# Side-chain replacements in a minibinder against a Mycobacteriaceae response regulator

The target, a response regulator or one domain of it: MPNTIVIFEDDAFLLDAYQLKLSSNNEWNAITFSDGESAVARIKDAQPDVVVLDLLMPKKSGIEILREMQADPQTKSIPVIVATNLGQRDIVNEALALGAKDYFIKSETKISEILQAAKKYL

The starting minibinder: DEEEEEEKEEEIEEKLKKLEKLLKRMKEVYEKYKKTGDPKYVPEYVELADEYVFIKDKILKLLK

Predicted complex (target, then binder):
Amino acid sequence: MPNTIVIFEDDAFLLDAYQLKLSSNNEWNAITFSDGESAVARIKDAQPDVVVLDLLMPKKSGIEILREMQADPQTKSIPVIVATNLGQRDIVNEALALGAKDYFIKSETKISEILQAAKKYL
Amino acid sequence: DEEEEEEKEEEIEEKLKKLEKLLKRMKEVYEKYKKTGDPKYVPEYVELADEYVFIKDKILKLLK
Repeated sequence: MPNTIVIFEDDAFLLDAYQLKLSSNNEWNAITFSDGESAVARIKDAQPDVVVLDLLMPKKSGIEILREMQADPQTKSIPVIVATNLGQRDIVNEALALGAKDYFIKSETKISEILQAAKKYL
Repeated sequence: DEEEEEEKEEEIEEKLKKLEKLLKRMKEVYEKYKKTGDPKYVPEYVELADEYVFIKDKILKLLK
């Protein structure tokens, strides 16, 4: 059975790229969301092995999502990889303190590299 | 000052033209994959998406 990856990304072209890459092989069961609405409930329903999370999204920010995941016993152990264009040191440090396993700058990191990094936490 | 601002505006216009061409190509590749199912279009689209993110970020930084 393939591992489940949940991806939060509001850019439609980038979401299409994730979906195409992940559907081209049977390595992942991929679930994508384009906003932060009800994120913890969506994560609980999906039961993912790893989450890829953008910090800038409509309705709920990724920092808020990380904070809620950390506070919930059903989600706090789920590995989260942050993939975002926010690179300020205080934001990076906050995400890591809230439990993010890795932090990638989207404009400096290929989609394939982000997905390869997600495998480390299986 | 005025010369520096004009150079920035020219760079932004150049990158916007590149972004427009890139988006047209991405739509073409996506549609070709949908029509043919040829797996070669998957890595092509993903490479274009990586470039799209890079160019978009460069434009946003110039606007600051």

The target site combines a nonpolar helical surface (Phe13, Leu14, Ala17, Leu20, Ile111) with polar loop residues (Asp11, Asn85, Lys106, Ser107, Lys110). Two binder helices face it. All structures and outcomes here are computed predictions, not measurements.

Each step makes replacements in the current lead, the best binder so far, which is initially the starting design.

## Step 1: Tyr45Gln/Asp57Ala

Problem. In the binder's second helix, Tyr45 rests on target Asp16, Ala17 and Leu20, while Asp57 hydrogen-bonds to target Ser107. True or false: this variant would outperform the current lead.

Solution. False; it is predicted to do far worse, with no reliable placement on the target. Losing the broad ring may matter, but this pair cannot separate the two effects.

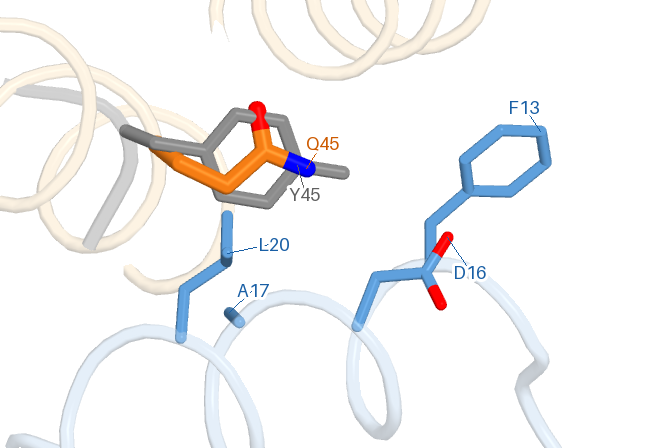
Tyr45Gln, with the old side chain gray, the new one orange, and target Phe13, Asp16, Ala17 and Leu20 blue. Here and below, any dashes link polar atoms that lie close in one sampled model; the description keeps to bonds found in a majority of the models.

## Step 2: Val42Thr/Tyr52Ser/Phe54Lys/Asp57His

Problem. Along the second helix, Val42 touches target Leu20 and Ser24, and Tyr52 meets target Phe13 and hydrogen-bonds to Asp11. Binder Phe54 grazes Asp57's partner, target Ser107. Is binding preserved, improved or reduced?

Solution. Reduced, in the prediction. Thr42 keeps only target Leu20, Ser52 just brushes target Leu14, and Lys54 still grazes target Ser107, which His57 touches without bonding. Thinner packing and lost hydrogen bonds probably contribute.

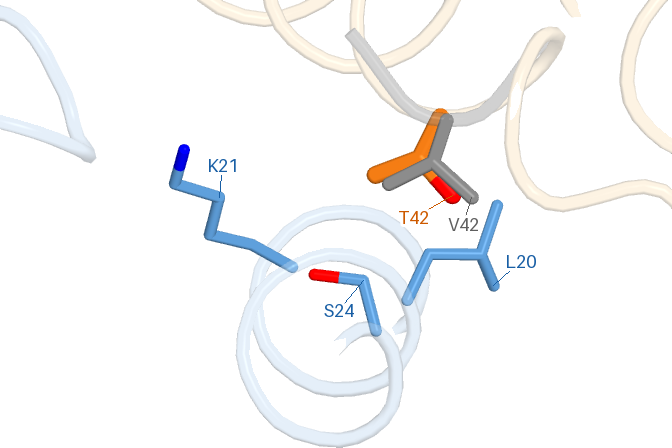
Val42Thr beside target Leu20, Lys21 and Ser24.

## Step 3: Lys27Gln/Asp50Trp/Tyr52Arg/Asp57Trp

Problem. First-helix Lys27 lies against target Phe13. Second-helix Asp50 touches target Lys110 and hydrogen-bonds to the Ile111 backbone. The binder's Tyr52 and Asp57 bond to target Asp11 and Ser107. Are these replacements harmful or helpful?

Solution. Very harmful, apparently: no convincing complex is predicted. Bulky tryptophans may fit poorly where small acids met the target.

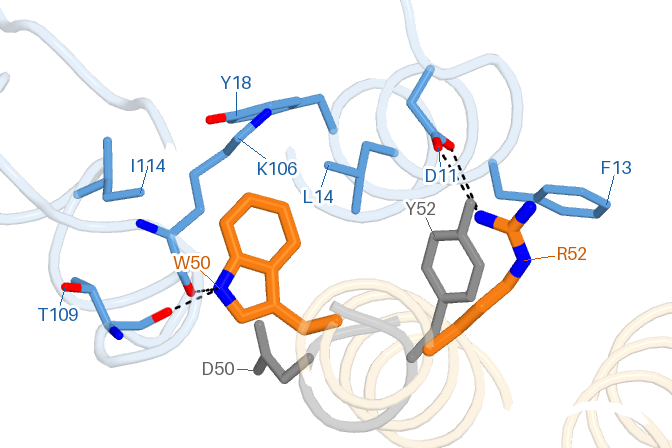
Asp50Trp/Tyr52Arg near target Asp11, Phe13, Leu14 and Lys106.

## Step 4: Tyr30Asn/Tyr45Met/Asp50Val/Asp57Tyr

Problem. First-helix Tyr30 joins Tyr45 in covering target Asp16 and Leu20, while the two aspartates bond to target Ile111 and Ser107. Would these replacements compromise the binder's hold?

Solution. Yes, the predicted hold suffers severely, and the binding position becomes uncertain. Removing both rings and both acids plausibly costs packing and hydrogen bonds together.

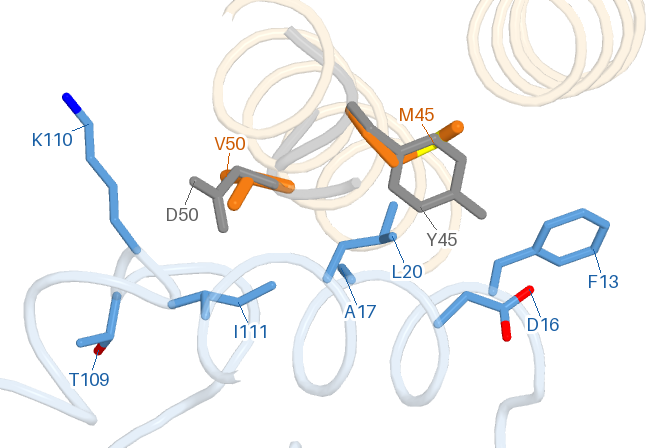
Tyr45Met/Asp50Val overlaid on the current lead's pose, near target Asp16, Leu20, Lys110 and Ile111.

## Step 5: Tyr30Trp/Tyr45His/Ala49Leu/Phe54Tyr

Problem. Both tyrosines cover target Asp16 and Leu20. Second-helix Ala49 lightly contacts target Leu14, Ala17 and Ile111, and Phe54 skims target Ser107. True or false: this variant would bind better than the current lead.

Solution. False; it is predicted to fall far behind, without a dependable bound structure. Leucine may crowd the space alanine occupies, and the substituted rings may not match tyrosine's shape.

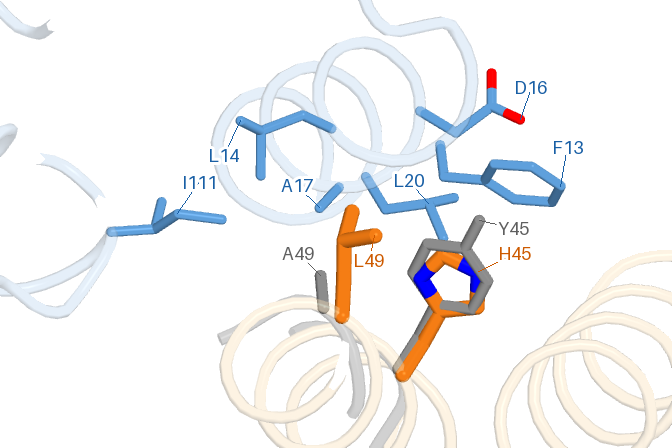
Tyr45His/Ala49Leu overlaid on the current lead's pose, near target Leu14, Ala17, Leu20 and Ile111.

## Step 6: Leu23Ile/Tyr33Leu/Asp50Met/Lys56Val

Problem. First-helix Leu23 and Tyr33 touch target Phe13 and Leu20, respectively. On the second helix, Asp50 bonds to target Ile111, and Lys56 forms a salt bridge with target Asp11. Is binding preserved, improved or reduced?

Solution. Predicted binding is sharply reduced, and no clear arrangement emerges. One likely cost is that methionine and valine cannot reproduce the charged side chains' interactions.

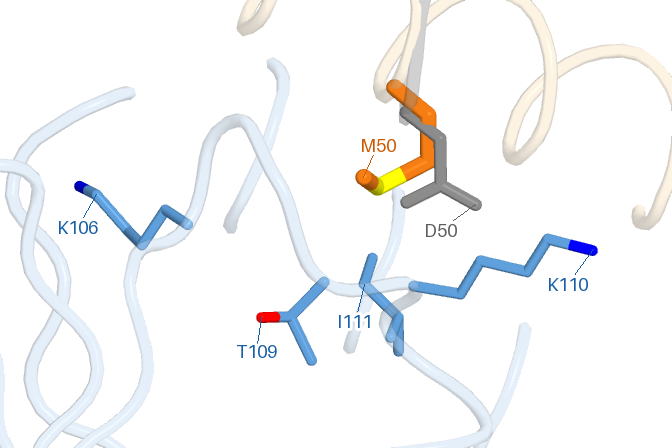
Asp50Met beside target Lys106, Thr109, Lys110 and Ile111.

## Step 7: Tyr45Val/Tyr52Val/Lys56Arg/Asp57Glu

Problem. Tyr45 covers target Asp16, Ala17 and Leu20; Tyr52 and Lys56 engage target Asp11; Asp57 bonds to target Ser107. Is this set harmful or helpful?

Solution. Very harmful, the prediction suggests, and the binder shifts. Val45 scarcely reaches target Leu20. Val52 and Arg56 touch target Phe13, but binder Leu23, Met26 and Lys27 leave it.

Arg56 keeps the salt bridge. Glu57 bonds to target Asn85 but approaches the like-charged Asp11. Lost packing and charge repulsion seem to outweigh the gains, which include bonds from Asp50 to target Ser112.

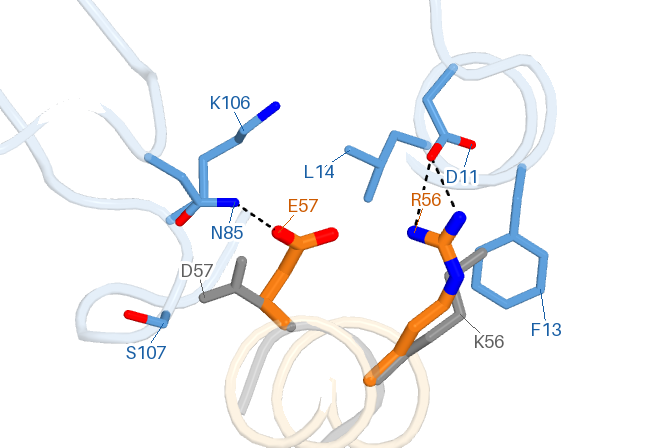
Lys56Arg/Asp57Glu near target Asp11, Phe13, Asn85 and Ser107, with the old binder overlaid on the new pose.

## Step 8: Leu23Met/Tyr30Asn/Val42Ile/Tyr52Lys

Problem. Leu23 and Tyr52 contact target Phe13, while Tyr30 and Val42 contact target Leu20. Would replacing them compromise the hold?

Solution. Yes, a much weaker hold is expected, with no trustworthy placement. Exchanging two aromatic rings for polar side chains may uncover the nonpolar patch, although the milder replacements could also contribute.

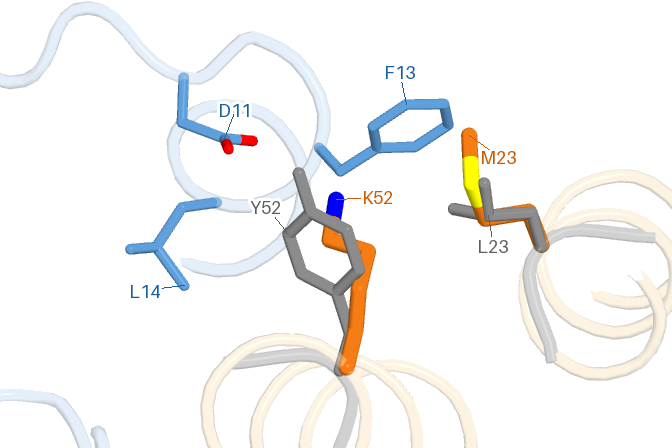
Leu23Met/Tyr52Lys overlaid on the current lead's pose, near target Asp11, Phe13 and Leu14.

## Step 9: Tyr52Phe/Asp57Ala

Problem. Tyr52 hydrogen-bonds to target Asp11 and leans on Phe13; binder Asp57 bonds to target Ser107. True or false: this variant would outperform the current lead.

Solution. False; it is predicted to do far worse, and its position is unresolved. Phenylalanine keeps the ring but lacks the hydroxyl, and alanine lacks the acid, so reduced polarity beside the target's loops may be responsible.

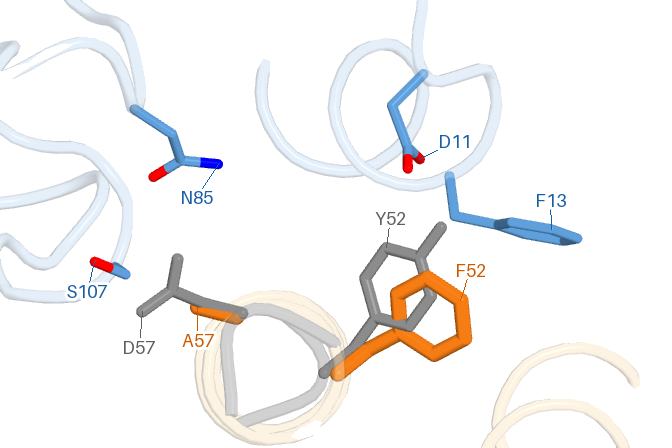
Tyr52Phe/Asp57Ala near target Asp11, Phe13, Asn85 and Ser107.

## Step 10: Leu23Arg/Asp50Lys

Problem. Leu23 sits against target Phe13, and Asp50 meets target Lys110 and the Ile111 backbone. Is binding preserved, improved or reduced?

Solution. Greatly reduced, as modelled, with no credible complex. Lysine cannot accept a backbone hydrogen bond and may repel target Lys110, though the arginine's share is unknown.

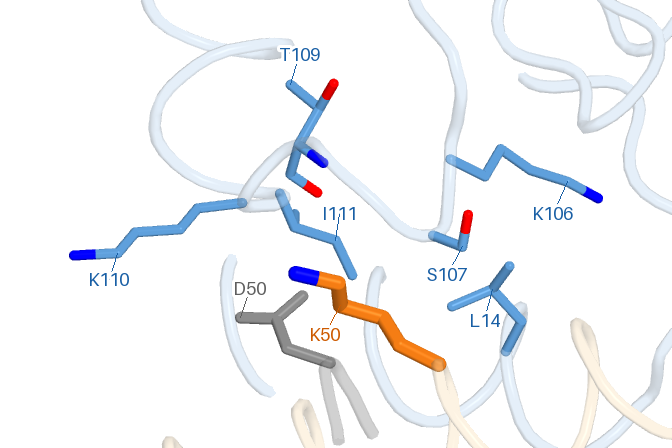
Asp50Lys near target Lys106, Lys110 and Ile111.

## Step 11: Val42Leu/Tyr45Glu/Tyr52Leu/Asp57Val

Problem. Val42 and Tyr45 share target Leu20, while Tyr52 and Asp57 bond to target Asp11 and Ser107. Are these replacements harmful or helpful?

Solution. Strongly harmful, by prediction, leaving the interface undefined. Among several possible causes, Glu45 would put an acid near target Asp16 in place of a broad packing surface.

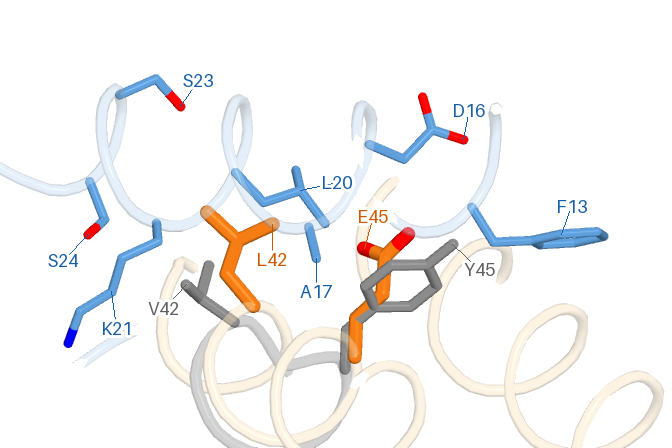
Val42Leu/Tyr45Glu overlaid on the current lead's pose, near target Asp16, Ala17, Leu20 and Ser24.

## Step 12: Tyr30Ser/Tyr33Arg/Lys56Leu/Asp57Gly

Problem. Both tyrosines touch target Leu20, Lys56 pairs with target Asp11, and Asp57 bonds to target Ser107. Would this set compromise the hold?

Solution. Yes, the predicted hold weakens. Arg33 still reaches target Leu20, but Ser30 and Leu56 make no lasting contact. Gly57 only grazes target Ser107, and Val42 loses target Ser24. The missing Tyr30 ring and salt bridge are plausible causes.

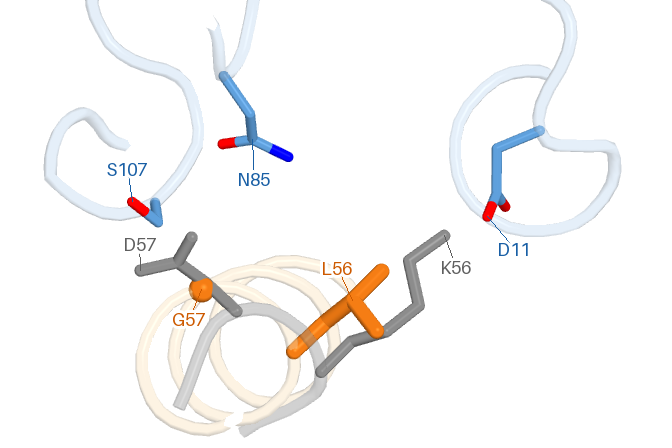
Lys56Leu/Asp57Gly near target Asp11, Asn85 and Ser107.

## Step 13: Glu2Asn/Met26Leu/Asp50Glu/Ile55Val

Problem. First-helix Met26 touches target Phe13, and Asp50 engages target Lys110 and Ile111. Binder Glu2 and Ile55, one on each helix, have no regular target partner. True or false: this variant would outperform the current lead.

Solution. True; it is predicted to bind better, and all four replacements enter the current lead. Leu26 retains target Phe13, while Glu50 keeps the Lys110 contact and backbone bond. The longer acid or branched leucine may fit more comfortably, but the unchanged contacts do not explain the gain.

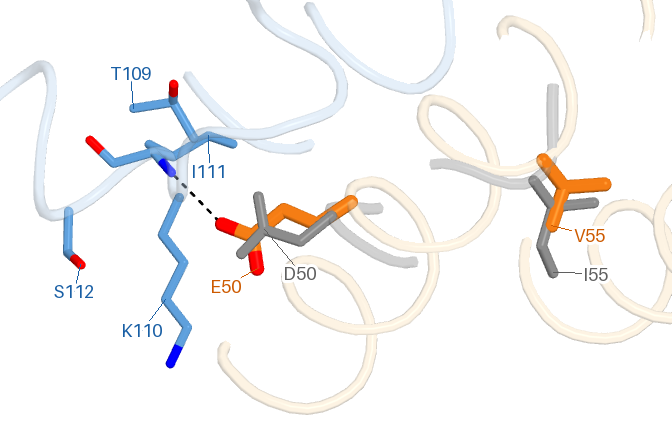
Asp50Glu/Ile55Val with target Thr109, Lys110, Ile111 and Ser112.

## Step 14: Leu23Glu/Lys64Gln

Problem. Leu23 rests on target Phe13, while Lys64, at the binder's tail, has no consistent target contact. Is binding preserved, improved or reduced?

Solution. Improved, in the prediction, so both replacements are carried forward. Glu23 still touches target Phe13, which Tyr45 now also reaches, although Tyr52 loses its hydrogen bond to target Asp11. Extra aromatic packing may explain the gain, but neither replacement can be credited alone.

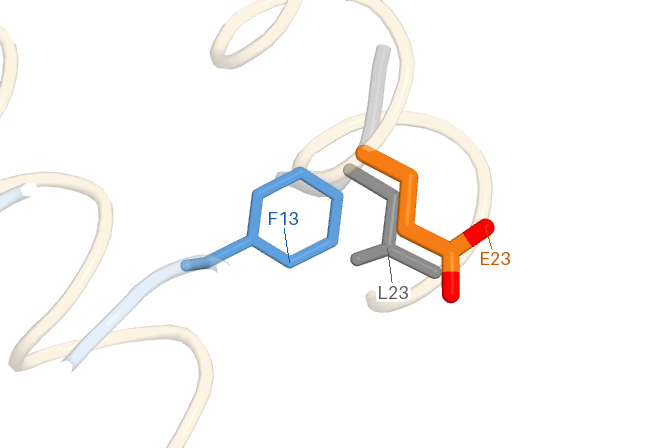
Leu23Glu beside target Phe13.

## Step 15: Tyr30Phe/Asp38Lys/Glu50Arg/Lys56Leu

Problem. Tyr30 covers target Asp16 and Leu20, Glu50 engages target Lys110 and Ile111, and Lys56 pairs with target Asp11. Asp38, in the binder's connecting loop, lacks a steady partner. Is this set harmful or helpful?

Solution. Very harmful, apparently, with no reliable complex predicted. Reversing the charge beside target Lys110 and removing the salt bridge are the likeliest reasons.

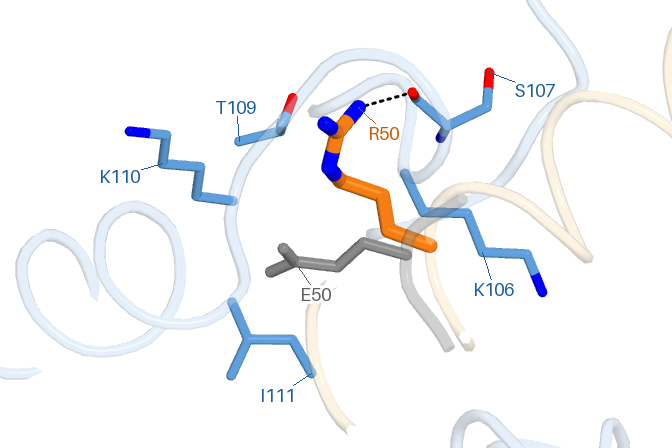
Glu50Arg near target Lys106, Lys110 and Ile111.

## Step 16: Glu5Pro/Leu19Ala/Lys21Ala/Asp57Ala

Problem. The three first-helix residues make no persistent target contact. Asp57 now touches target Asn85 as well as bonding to Ser107. Would these replacements compromise the hold?

Solution. Unlikely; the predicted hold stays about the same, and the current lead is kept. Ala57 merely brushes target Asn85 and Ser107, and Tyr52 slips off target Asp11. Asp57's bond therefore seems dispensable here. That casts suspicion on Tyr45Gln in step 1 and Tyr52Phe in step 9, although those were made in a different lead.

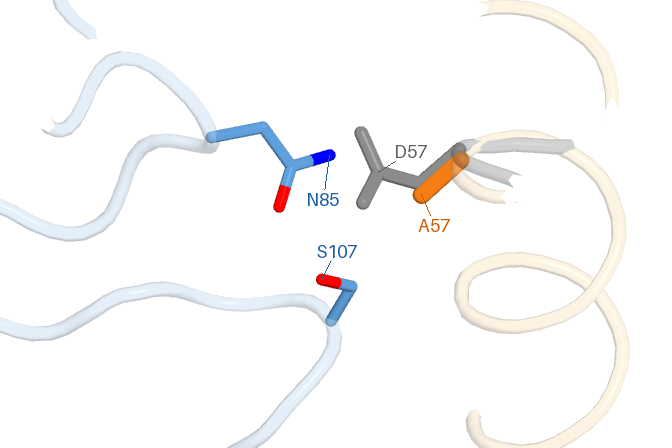
Asp57Ala beside target Asn85 and Ser107.

## The final design and what the target wants

The best design is the one from step 14: DNEEEEEKEEEIEEKLKKLEKLEKRLKEVYEKYKKTGDPKYVPEYVELAEEYVFVKDKILKLLQ

It carries Glu2Asn/Leu23Glu/Met26Leu/Asp50Glu/Ile55Val/Lys64Gln and is predicted to bind far better than the start, with a confidently modelled interface.

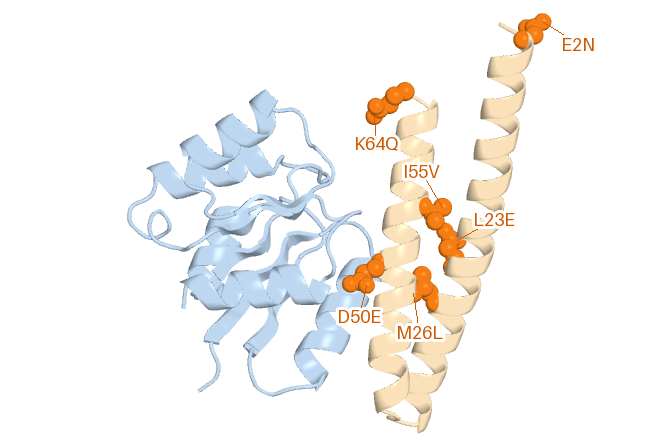
The final complex, with the target pale blue, the binder pale orange, and side chains that differ from the start as orange spheres.

The predictions favor broad coverage of the target's nonpolar helix. Binder Tyr30, Tyr33, Val42 and Tyr45 surround target Leu20. Binder Leu26, Lys27, Tyr45 and Tyr52 gather at target Phe13, as does position 23, which tolerates glutamate. The binder's compact Val46, Ala49 and Val53 fill in over target Ala17 and Leu14.

At the edges, the predictions favor an acid at binder position 50, facing target Lys110 and the Ile111 backbone, and a positive residue at 56, facing target Asp11. Position 57 appears less demanding.

Because replacements always come in groups, these preferences remain inferences. They argue against replacing the tyrosines at 30, 45 and 52, enlarging Ala49, making position 50 nonpolar or positive, or removing the charge at 56.